Designing a minibinder against a DUF4625 domain-containing protein

The target is a DUF4625 domain-containing protein from Bacteroidaceae, possibly a single domain of it. The modelled site consists mainly of strands and loops that offer hydrophobic side chains, polar groups and accessible backbone.

Target sequence: MKNIGFILMICMMTLVQVSCDNEDPRQMSVTSDMFLQITNRKVKVSNDGKYYILTECINETTKAFQVQNIFIVDLEEDAAKVAELNVEYVLVGGVGQKTDYRPANGENGDAYYMLKITELKSAD

Starting binder, a helical protein of 89 residues: NEELKKYKERVEKVMGEGLSREDVLEAVIEIGKLYAEDLIEQGEEFSEFEKILFEKIMEKEENIEKVENFEIAAMLSNLGDFLDQRLNQ

Backbone model:
């Protein structure tokens, strides 16, 4: 005999637990540690009031699945560099770590990463 | 390194061809394993990020049906970038 009701109850308890702790991107679980290394990527700069947001322009790496990547500038020192450039578009390199954080400005993307920048220059 | 150039060309083909997600994932796994095997044969050490990518590829091979699109895209992009890094050195 199958305990389908028991299985559904476990799934519901799991759902309740998942909704409690995802406000801080730096507290992502080890099981969600997908990373993305980027080089020379053209991104559009915006800000959601808390973070600088770097929205990846459509390119060859996103065509296969139409995945739009959104990079959130993790470190304050990197944010200062973005601010100093004061341009709409930059070429960025770095390492992004997958996050559940979503920008407050309503940016829509398929995947969000907390980005530590290693290369940054104006694309304007 | 002629083998690395062939792997990079294969990655670029996969990115440009509009393949199904399953075909892209299968290609990423195959290219990643060949790349890792060639590095071992040449006596090269993996970079920290290459090691993480190869471990992730082996993990996802065991659970192909649960791999998300962003994971496939990320693994493909990482593989291409790591190949570029070695080709430019």
């Amino acid at each position: 005999m199958k305990n389908i009701g028991f299985i559904l109850m476990i799934c519901m308890m799991t759902l309740v637990q998942v909704s409690c702790d995802n406000e801080d991107p730096r507290q992502m679980s080890v099981t969600s540690d997908m990373f993305l290394q980027i080089t020379n990527r053209k991104v559009k700069v915006s800000n959601d009031g808390k973070y600088y947001i770097l929205t990846e322009c459509i390119n060859e790496t996103t065509k296969a699945f139409q995945v739009q990547n959104i990079f959130i500038v993790d470190l304050e020192e990197d944010a200062a560099k973005v601010a100093e450039l004061n341009v709409e578009y930059v070429l960025v390199g770095g390492v992004g770590q997958k996050t559940d954080y979503r920008p407050a400005n309503g940016e829509n993307g398929d995947a969000y990463y907390m980005l530590k920048i290693t290369e940054l220059k104006s694309a304007d | 390194n002629e083998e690395l150039k062939k792997y990079k060309e294969r990655v670029e083909k996969v990115m440009g061809e509009g393949l199904s997600r399953e075909d892209v994932l299968e290609a990423v796994i195959e290219i990643g394993k060949l790349y890792a095997e060639d590095l071992i044969e040449q006596g090269e050490e993996f970079s920290e990020f290459e090691k993480i990518l190869f471990e992730k590829i082996m993990e996802k091979e065991e659970n192909i049906e649960k791999v998300e699109n962003f994971e496939i895209a990320a693994m493909l992009s990482n593989l291409g970038d790591f190949l570029d890094q070695r080709l430019n050195q």

All structures and effects on binding are computed, and none has been tested experimentally. Each mutant is made from and compared with the reference, the best design so far. Residues belong to the binder unless marked as the target's.

1. What does K60S+A74V+N78Q do? In helix 4, Ala74 rests on target Met34, while Asn78 hydrogen-bonds to the backbone of target Phe35 and Gln37. Lys60 in helix 3 has no lasting contact. Result: The mutant comes out far behind in the prediction, with no reliable pose. Larger side chains at 74 and 78 may crowd a close fit.

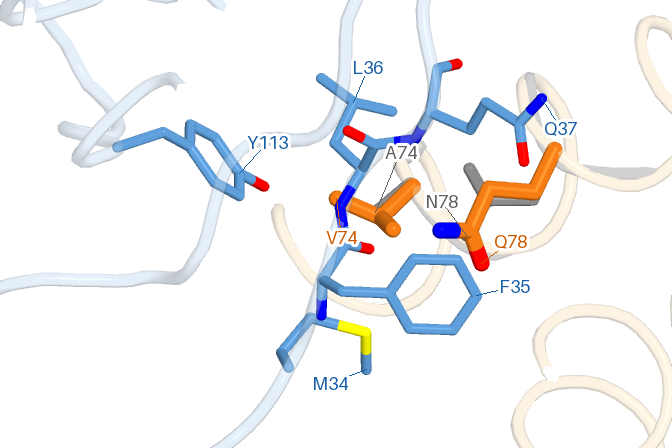
A74V+N78Q on the earlier pose, with old side chains gray, new ones orange and target residues, including Met34, Phe35 and Gln37, blue. Here and below, any dashes link polar atoms that lie close in one sampled model; the discussion ignores those that don't recur across predictions.

2. How does M15Q+N69D fare? Met15 in helix 1 grazes target Glu60 and Thr61, and Asn69 in helix 4 grazes target Phe65 and Val67. Result: The modelled interface improves, and this becomes the reference. The binder shifts, with Asp69 against target Phe65 and Gln15 lacking a regular partner. Better seating on that loop may help, though neither substitution is tested alone.

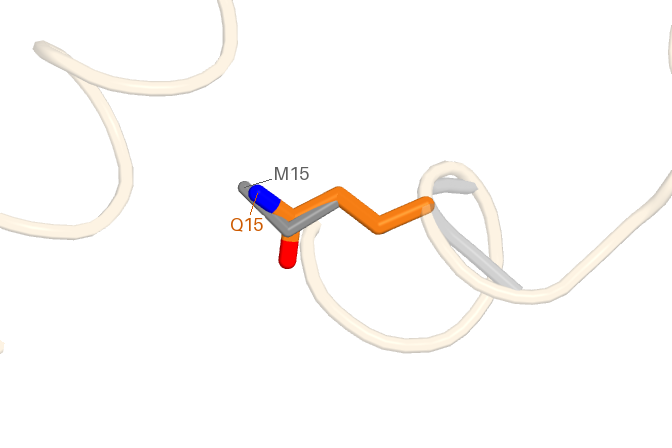
M15Q, with the old binder laid onto the new pose and no target residue near enough to draw.

3. What about K33I+E37F+N78Y? Lys33 and Glu37 in helix 2 make no lasting contact, whereas Asn78 bonds to the target backbone. Result: The prediction puts it far behind, without a dependable pose. A tyrosine ring probably cannot reproduce the small amide's hydrogen bonds.

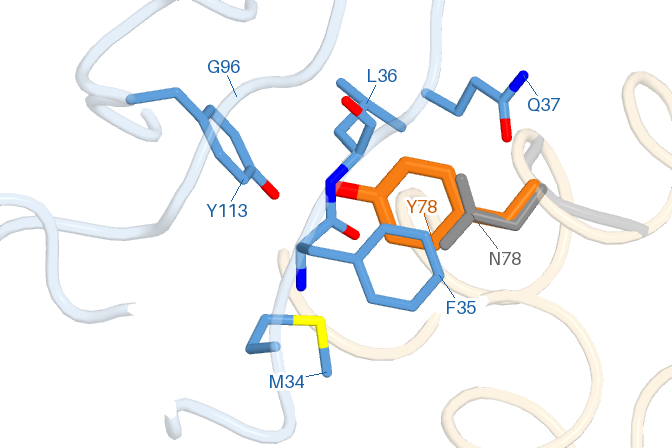
N78Y on the earlier pose, near target Phe35, Leu36 and Gln37.

4. What follows from N78I+Q85S? Besides its backbone bonds, Asn78 lies against target Phe35 and Leu36, while Gln85, late in helix 4, brushes target Gln37. Result: The modelled interface deteriorates sharply, leaving the binder's placement uncertain. A likely cause is that isoleucine's side chain cannot form hydrogen bonds.

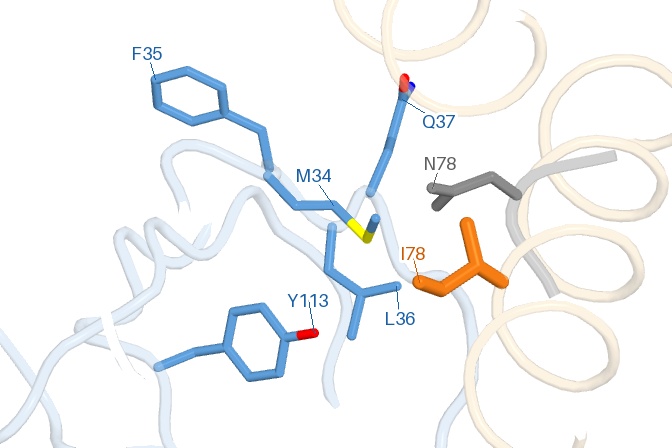
N78I beside target Phe35, Leu36 and Gln37.

5. How does K33I+A74M compare? Lys33 has no regular target partner, and Ala74 puts its methyl group against target Met34. Result: It falls far behind in the prediction, and no clear pose emerges. Methionine may need more room than position 74 offers.

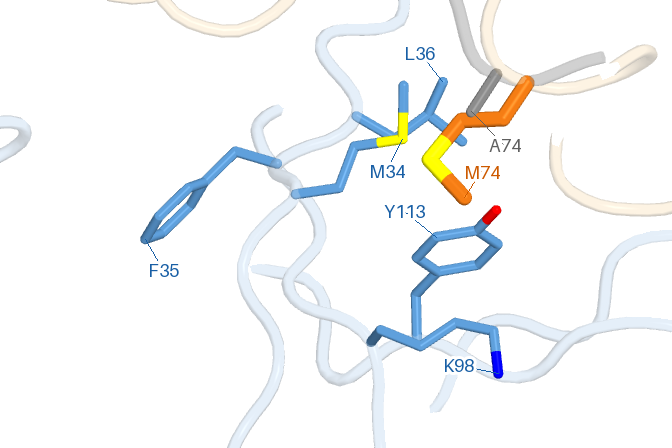
A74M with target Met34, Phe35 and Tyr113.

6. What happens with E55T+F70I? Glu55 in helix 3 skims target Gln17, and Phe70 in helix 4 nestles against target Met34, Lys98 and Ala111. Result: The modelled interface deteriorates greatly, with no trustworthy pose. Branched isoleucine may be unable to cover the surface that a flat ring spans.

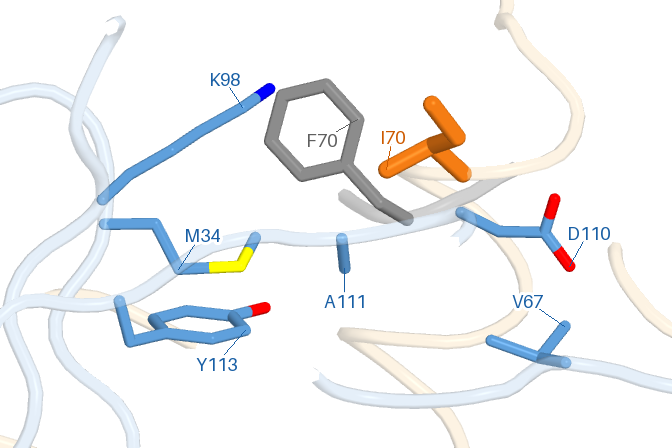
F70I among target Met34, Lys98 and Ala111.

7. Where does F49Y+E71D+A73I land? Phe49 in helix 3 contacts target Phe35 and Val95. In helix 4, Glu71 meets target Met34 and Ala73 meets target Val67. Result: It lands far behind in the prediction and cannot be placed reliably. A hydroxyl in a hydrophobic contact, a shorter acid or the extra bulk could each be responsible.

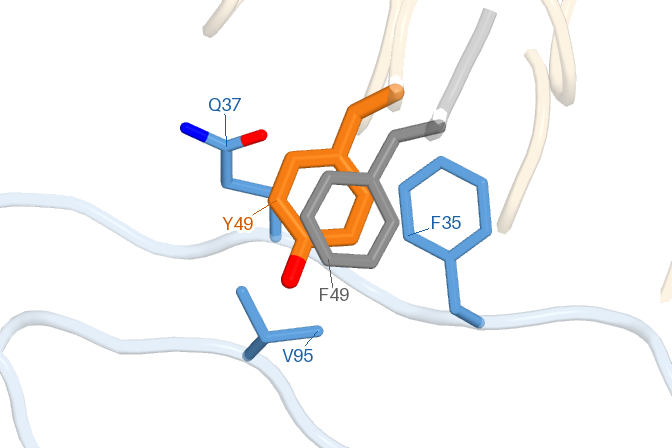
F49Y beside target Phe35, Gln37 and Val95.

8. What does A74I+Q85T change? Ala74 sits on target Met34, and Gln85 only just reaches target Gln37. Result: The mutant comes out far behind in the prediction. Ile74 touches target Met34 and Tyr113, but the binder shifts and Phe70 trades target Met34 and Ala111 for target Ser32. Bulk at 74 seems to dislodge the neighbouring ring.

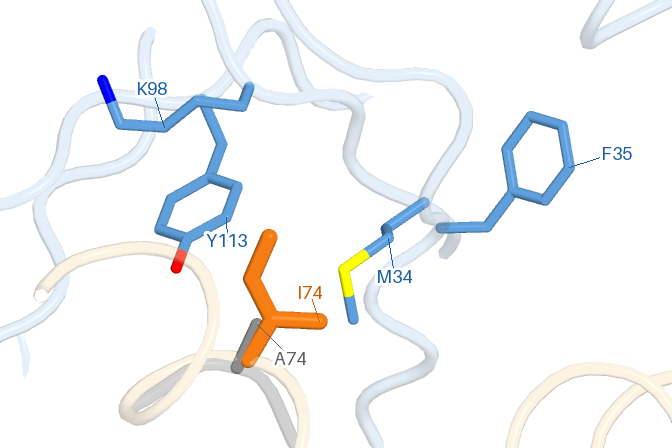
A74I near target Met34 and Tyr113, with the old binder laid onto the new pose.

9. What comes of K6E+K56I+F70Y? Lys6 in helix 1 has no lasting contact. Lys56 in helix 3 touches target Met34 and forms a salt bridge with target Asp33, while Phe70 meets target Met34, Lys98 and Ala111. Result: The mutant comes out far ahead in the prediction and becomes the reference. Tyr70 keeps the ring's partners, Ile56 covers target Met34 and Phe35, and Leu53 also reaches that phenylalanine. Glu59 no longer lies near the like-charged target Asp33. Fuller hydrophobic packing and less repulsion plausibly outweigh the lost salt bridge, although each substitution's share is unknown.

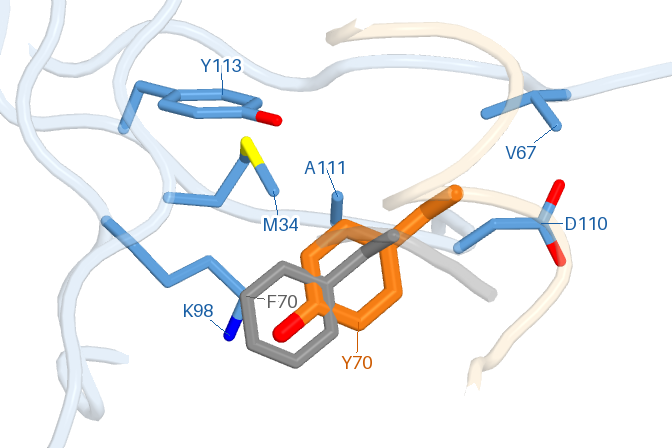
F70Y among target Met34, Lys98 and Ala111.

10. How does N78M+F82L do? Asn78 bonds to the target backbone, and Phe82, a turn further along helix 4, lies on target Phe35 and Gln37. Result: The modelled interface deteriorates severely. Met78 touches target Leu36 without the hydrogen bonds, and Leu82 merely grazes target Gln37. Phe49, Ile52 and Leu53 all lose target Phe35, suggesting that helix 3's packing depends on these helix 4 anchors.

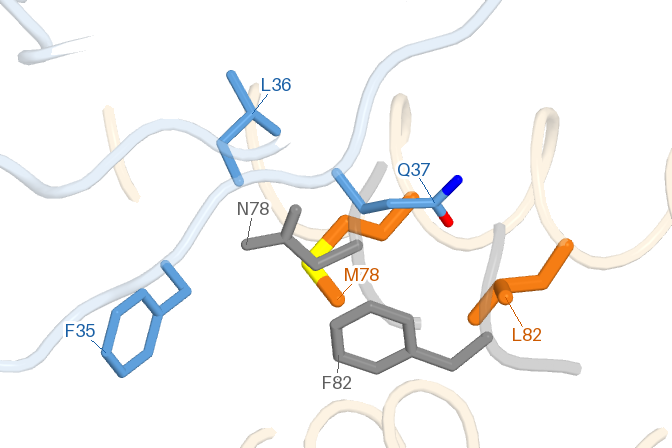
N78M+F82L with target Phe35, Leu36 and Gln37.

11. What is the effect of Y70F+A74G? Both existing residues contact target Met34, and Tyr70 also meets target Lys98 and Ala111. Result: The prediction leaves it far behind, with no credible pose. Phenylalanine served at 70 earlier, so suspicion falls on glycine, which removes a packing methyl group and tends to destabilize helices.

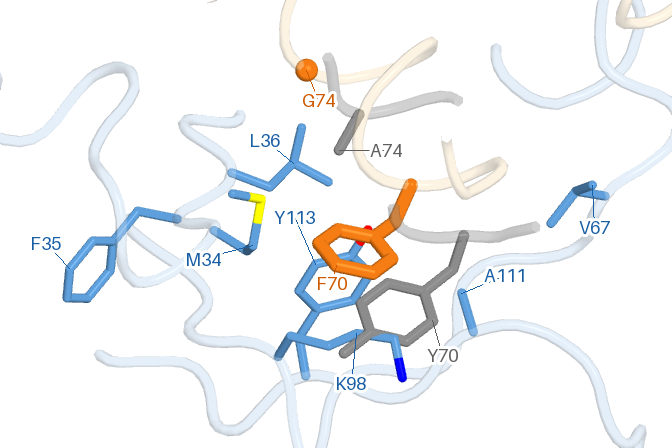
Y70F+A74G near target Met34, Lys98 and Ala111.

12. What about G16S+S77Q? Gly16 in helix 1 brushes target Lys63, and Ser77 in helix 4 hydrogen-bonds to target Arg41. Result: This pair comes out ahead in the prediction and is carried into the reference. Gln77 keeps that bond, lies against target Leu36 and adds a bond to the backbone of target Gln37. Tyr70 gains target Val67 and Leu76 gains target Thr61, while Asn78 loses target Leu36 and Phe82 loses target Gln37. Since Ser16 still only brushes the target, glutamine's longer reach is the likelier explanation, though unproven.

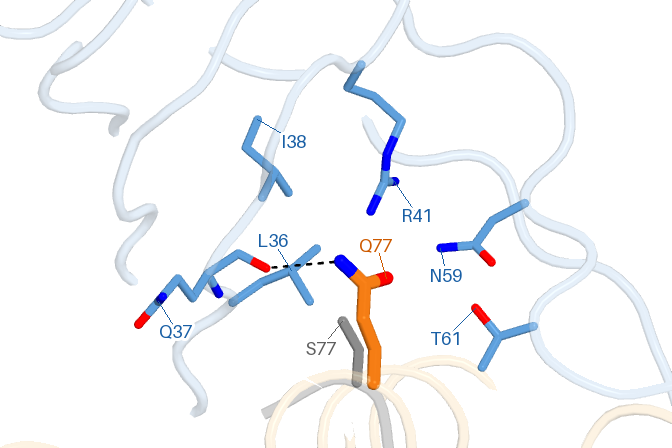
S77Q with target Leu36, Gln37 and Arg41.

13. How does I72Y+L76K+Q85H fare? Along helix 4, Ile72 contacts target Phe65, Leu76 contacts target Thr61, and Gln85 skims target Gln37. Result: The modelled interface deteriorates greatly, and the pose becomes uncertain. Added bulk at 72 or charge at 76 may disturb packing against this target loop.

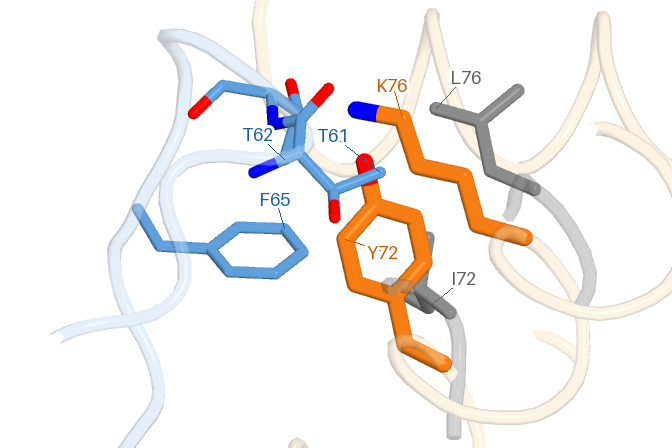
I72Y+L76K on the earlier pose, beside target Thr61, Thr62 and Phe65.

14. What does A36L+D81L do? Ala36 in helix 2 has no regular target partner. Asp81 in helix 4, initially salt-bridged to target Arg41, now only grazes target Gln37. Result: It drops far behind in the prediction, without a reliable pose. These sparse contacts do not explain the loss.

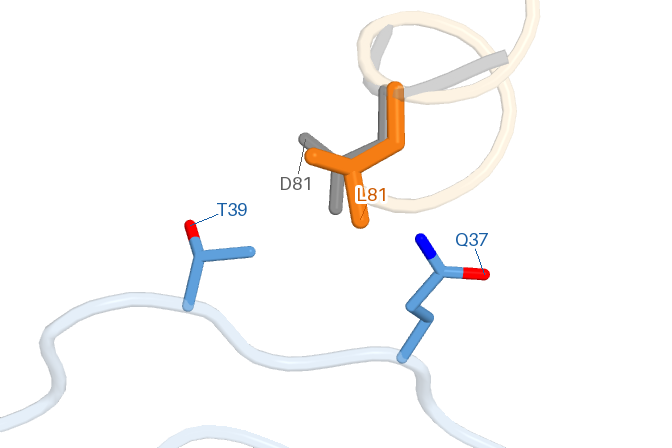
D81L on the earlier pose, near target Gln37 and Thr39.

15. Where does D69S+Q85N stand? Asp69 rests on target Phe65, and Gln85 lightly touches target Gln37. Result: It comes out behind in the prediction. Ser69 and Asn85 keep those contacts, but the binder shifts. Although Val24 gains target Phe65, Tyr70 loses target Val67 and Gln77 loses its backbone bond, which may account for the decline.

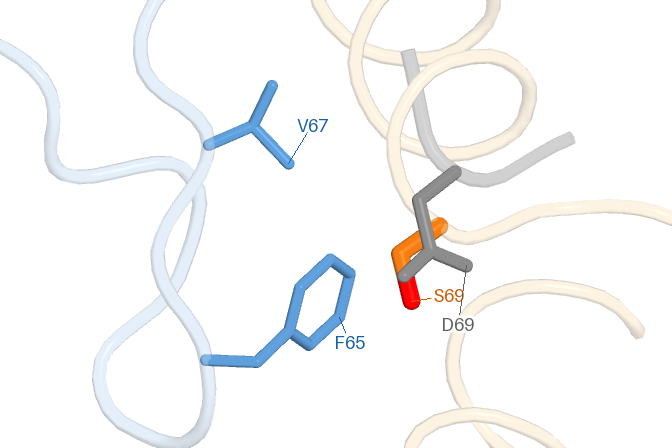
D69S beside target Phe65 and Val67.

16. What happens with L19A+N78T? Leu19, in a loop, skims target Ala64, while Asn78 bonds to the backbone of target Phe35 and Gln37. Result: The modelled interface deteriorates sharply. In a shifted pose, Ala19 keeps the light contact and Thr78 still touches target Phe35, but bonds only to target Gln37. A hydroxyl seems unable to replace an amide that bridges two backbone sites.

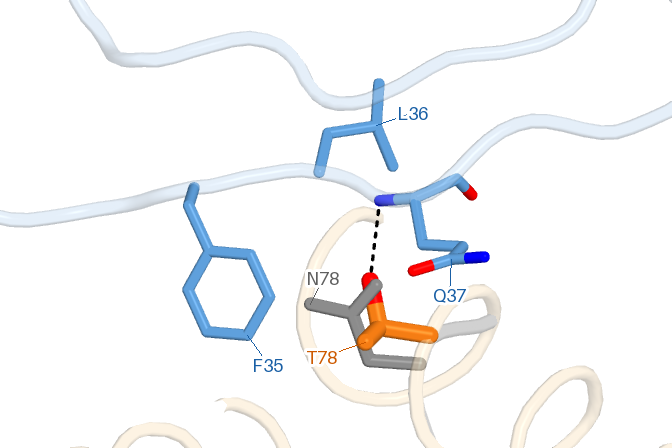
N78T with target Phe35, Leu36 and Gln37.

17. How does R21L+N78V compare? Arg21 in helix 2 lies against target Phe65, and Asn78 holds the target strand. Result: The prediction places it far behind, with no dependable pose. Valine's side chain cannot make the backbone bonds, a likely cause, though losing Arg21 may contribute.

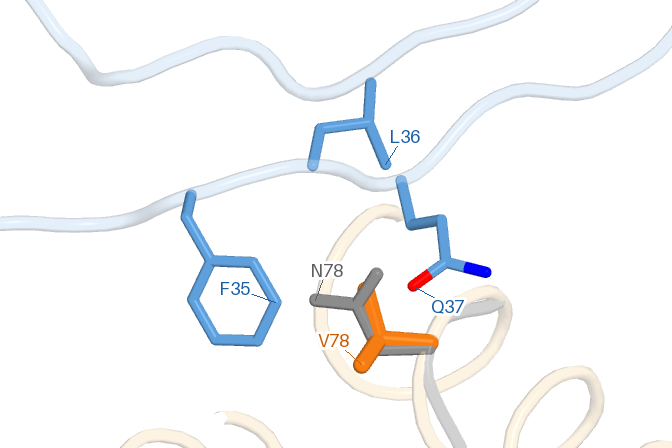
N78V on the earlier pose, beside target Phe35, Leu36 and Gln37.

18. What follows from K60R+N78R? Lys60 brushes target Ser32, and Asn78 bridges the backbone of target Phe35 and Gln37. Result: The mutant trails far behind in the prediction, its placement unresolved. Arginine can donate hydrogen bonds but is probably too long for this spot.

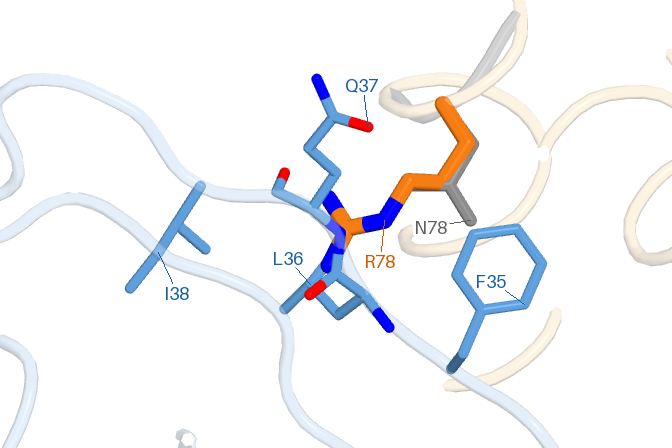
N78R on the earlier pose, near target Phe35, Gln37 and Ile38.

19. What does A36S+F82P change? Ala36 makes no lasting contact, while Phe82 leans on target Phe35. Result: The modelled interface deteriorates severely. Neither new residue engages the target, the binder shifts, Phe49 loses target Val95 and Leu53 loses target Phe35. Proline removes the aromatic contact and may also distort helix 4.

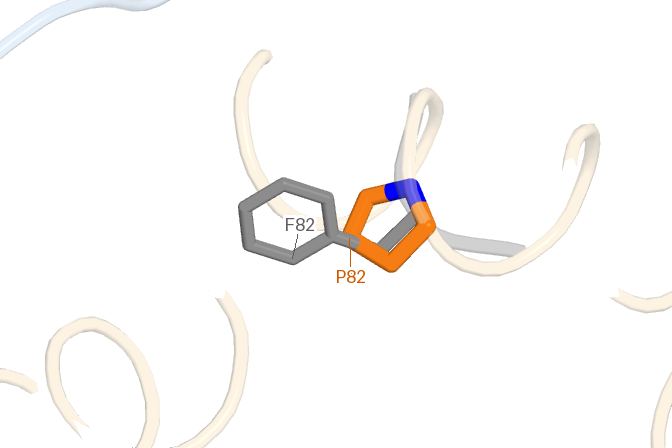
F82P, with the old binder laid onto the new pose and no target residue near enough to draw.

The best design overall is mutant 12, which carries K6E+M15Q+G16S+K56I+N69D+F70Y+S77Q. It comes out far ahead of the start in the prediction, with a confidently modelled interface.

Final sequence: NEELKEYKERVEKVQSEGLSREDVLEAVIEIGKLYAEDLIEQGEEFSEFEKILFEIIMEKEENIEKVEDYEIAAMLQNLGDFLDQRLNQ

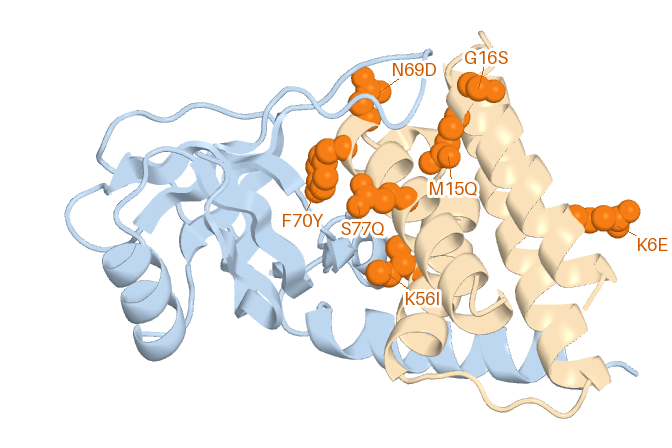
The final complex, with the target pale blue, the binder pale orange and side chains that differ from the start as orange spheres.

What does this target want from a binder? Substitutions always come in groups here, so lessons about single positions are inferences. The predictions favor a hydrophobic cover over target Met34 and Phe35, built from Phe49, Ile52, Leu53 and Ile56 in helix 3, aromatic rings at 70 and 82, and a small alanine at 74. Beside it, they favor amides that reach the target's strand backbone: asparagine at 78, and glutamine at 77, which also bonds to target Arg41. Gln15, Arg21, Asp69, Ile72 and Leu76 support the fit along the target loop bearing Thr61 and Phe65.

The predictions argue most consistently against replacing Asn78 or making position 74 larger or smaller. They also disfavor designs that lose the ring at 70 or 82, or that add bulk at 72 or 73 or charge at 76.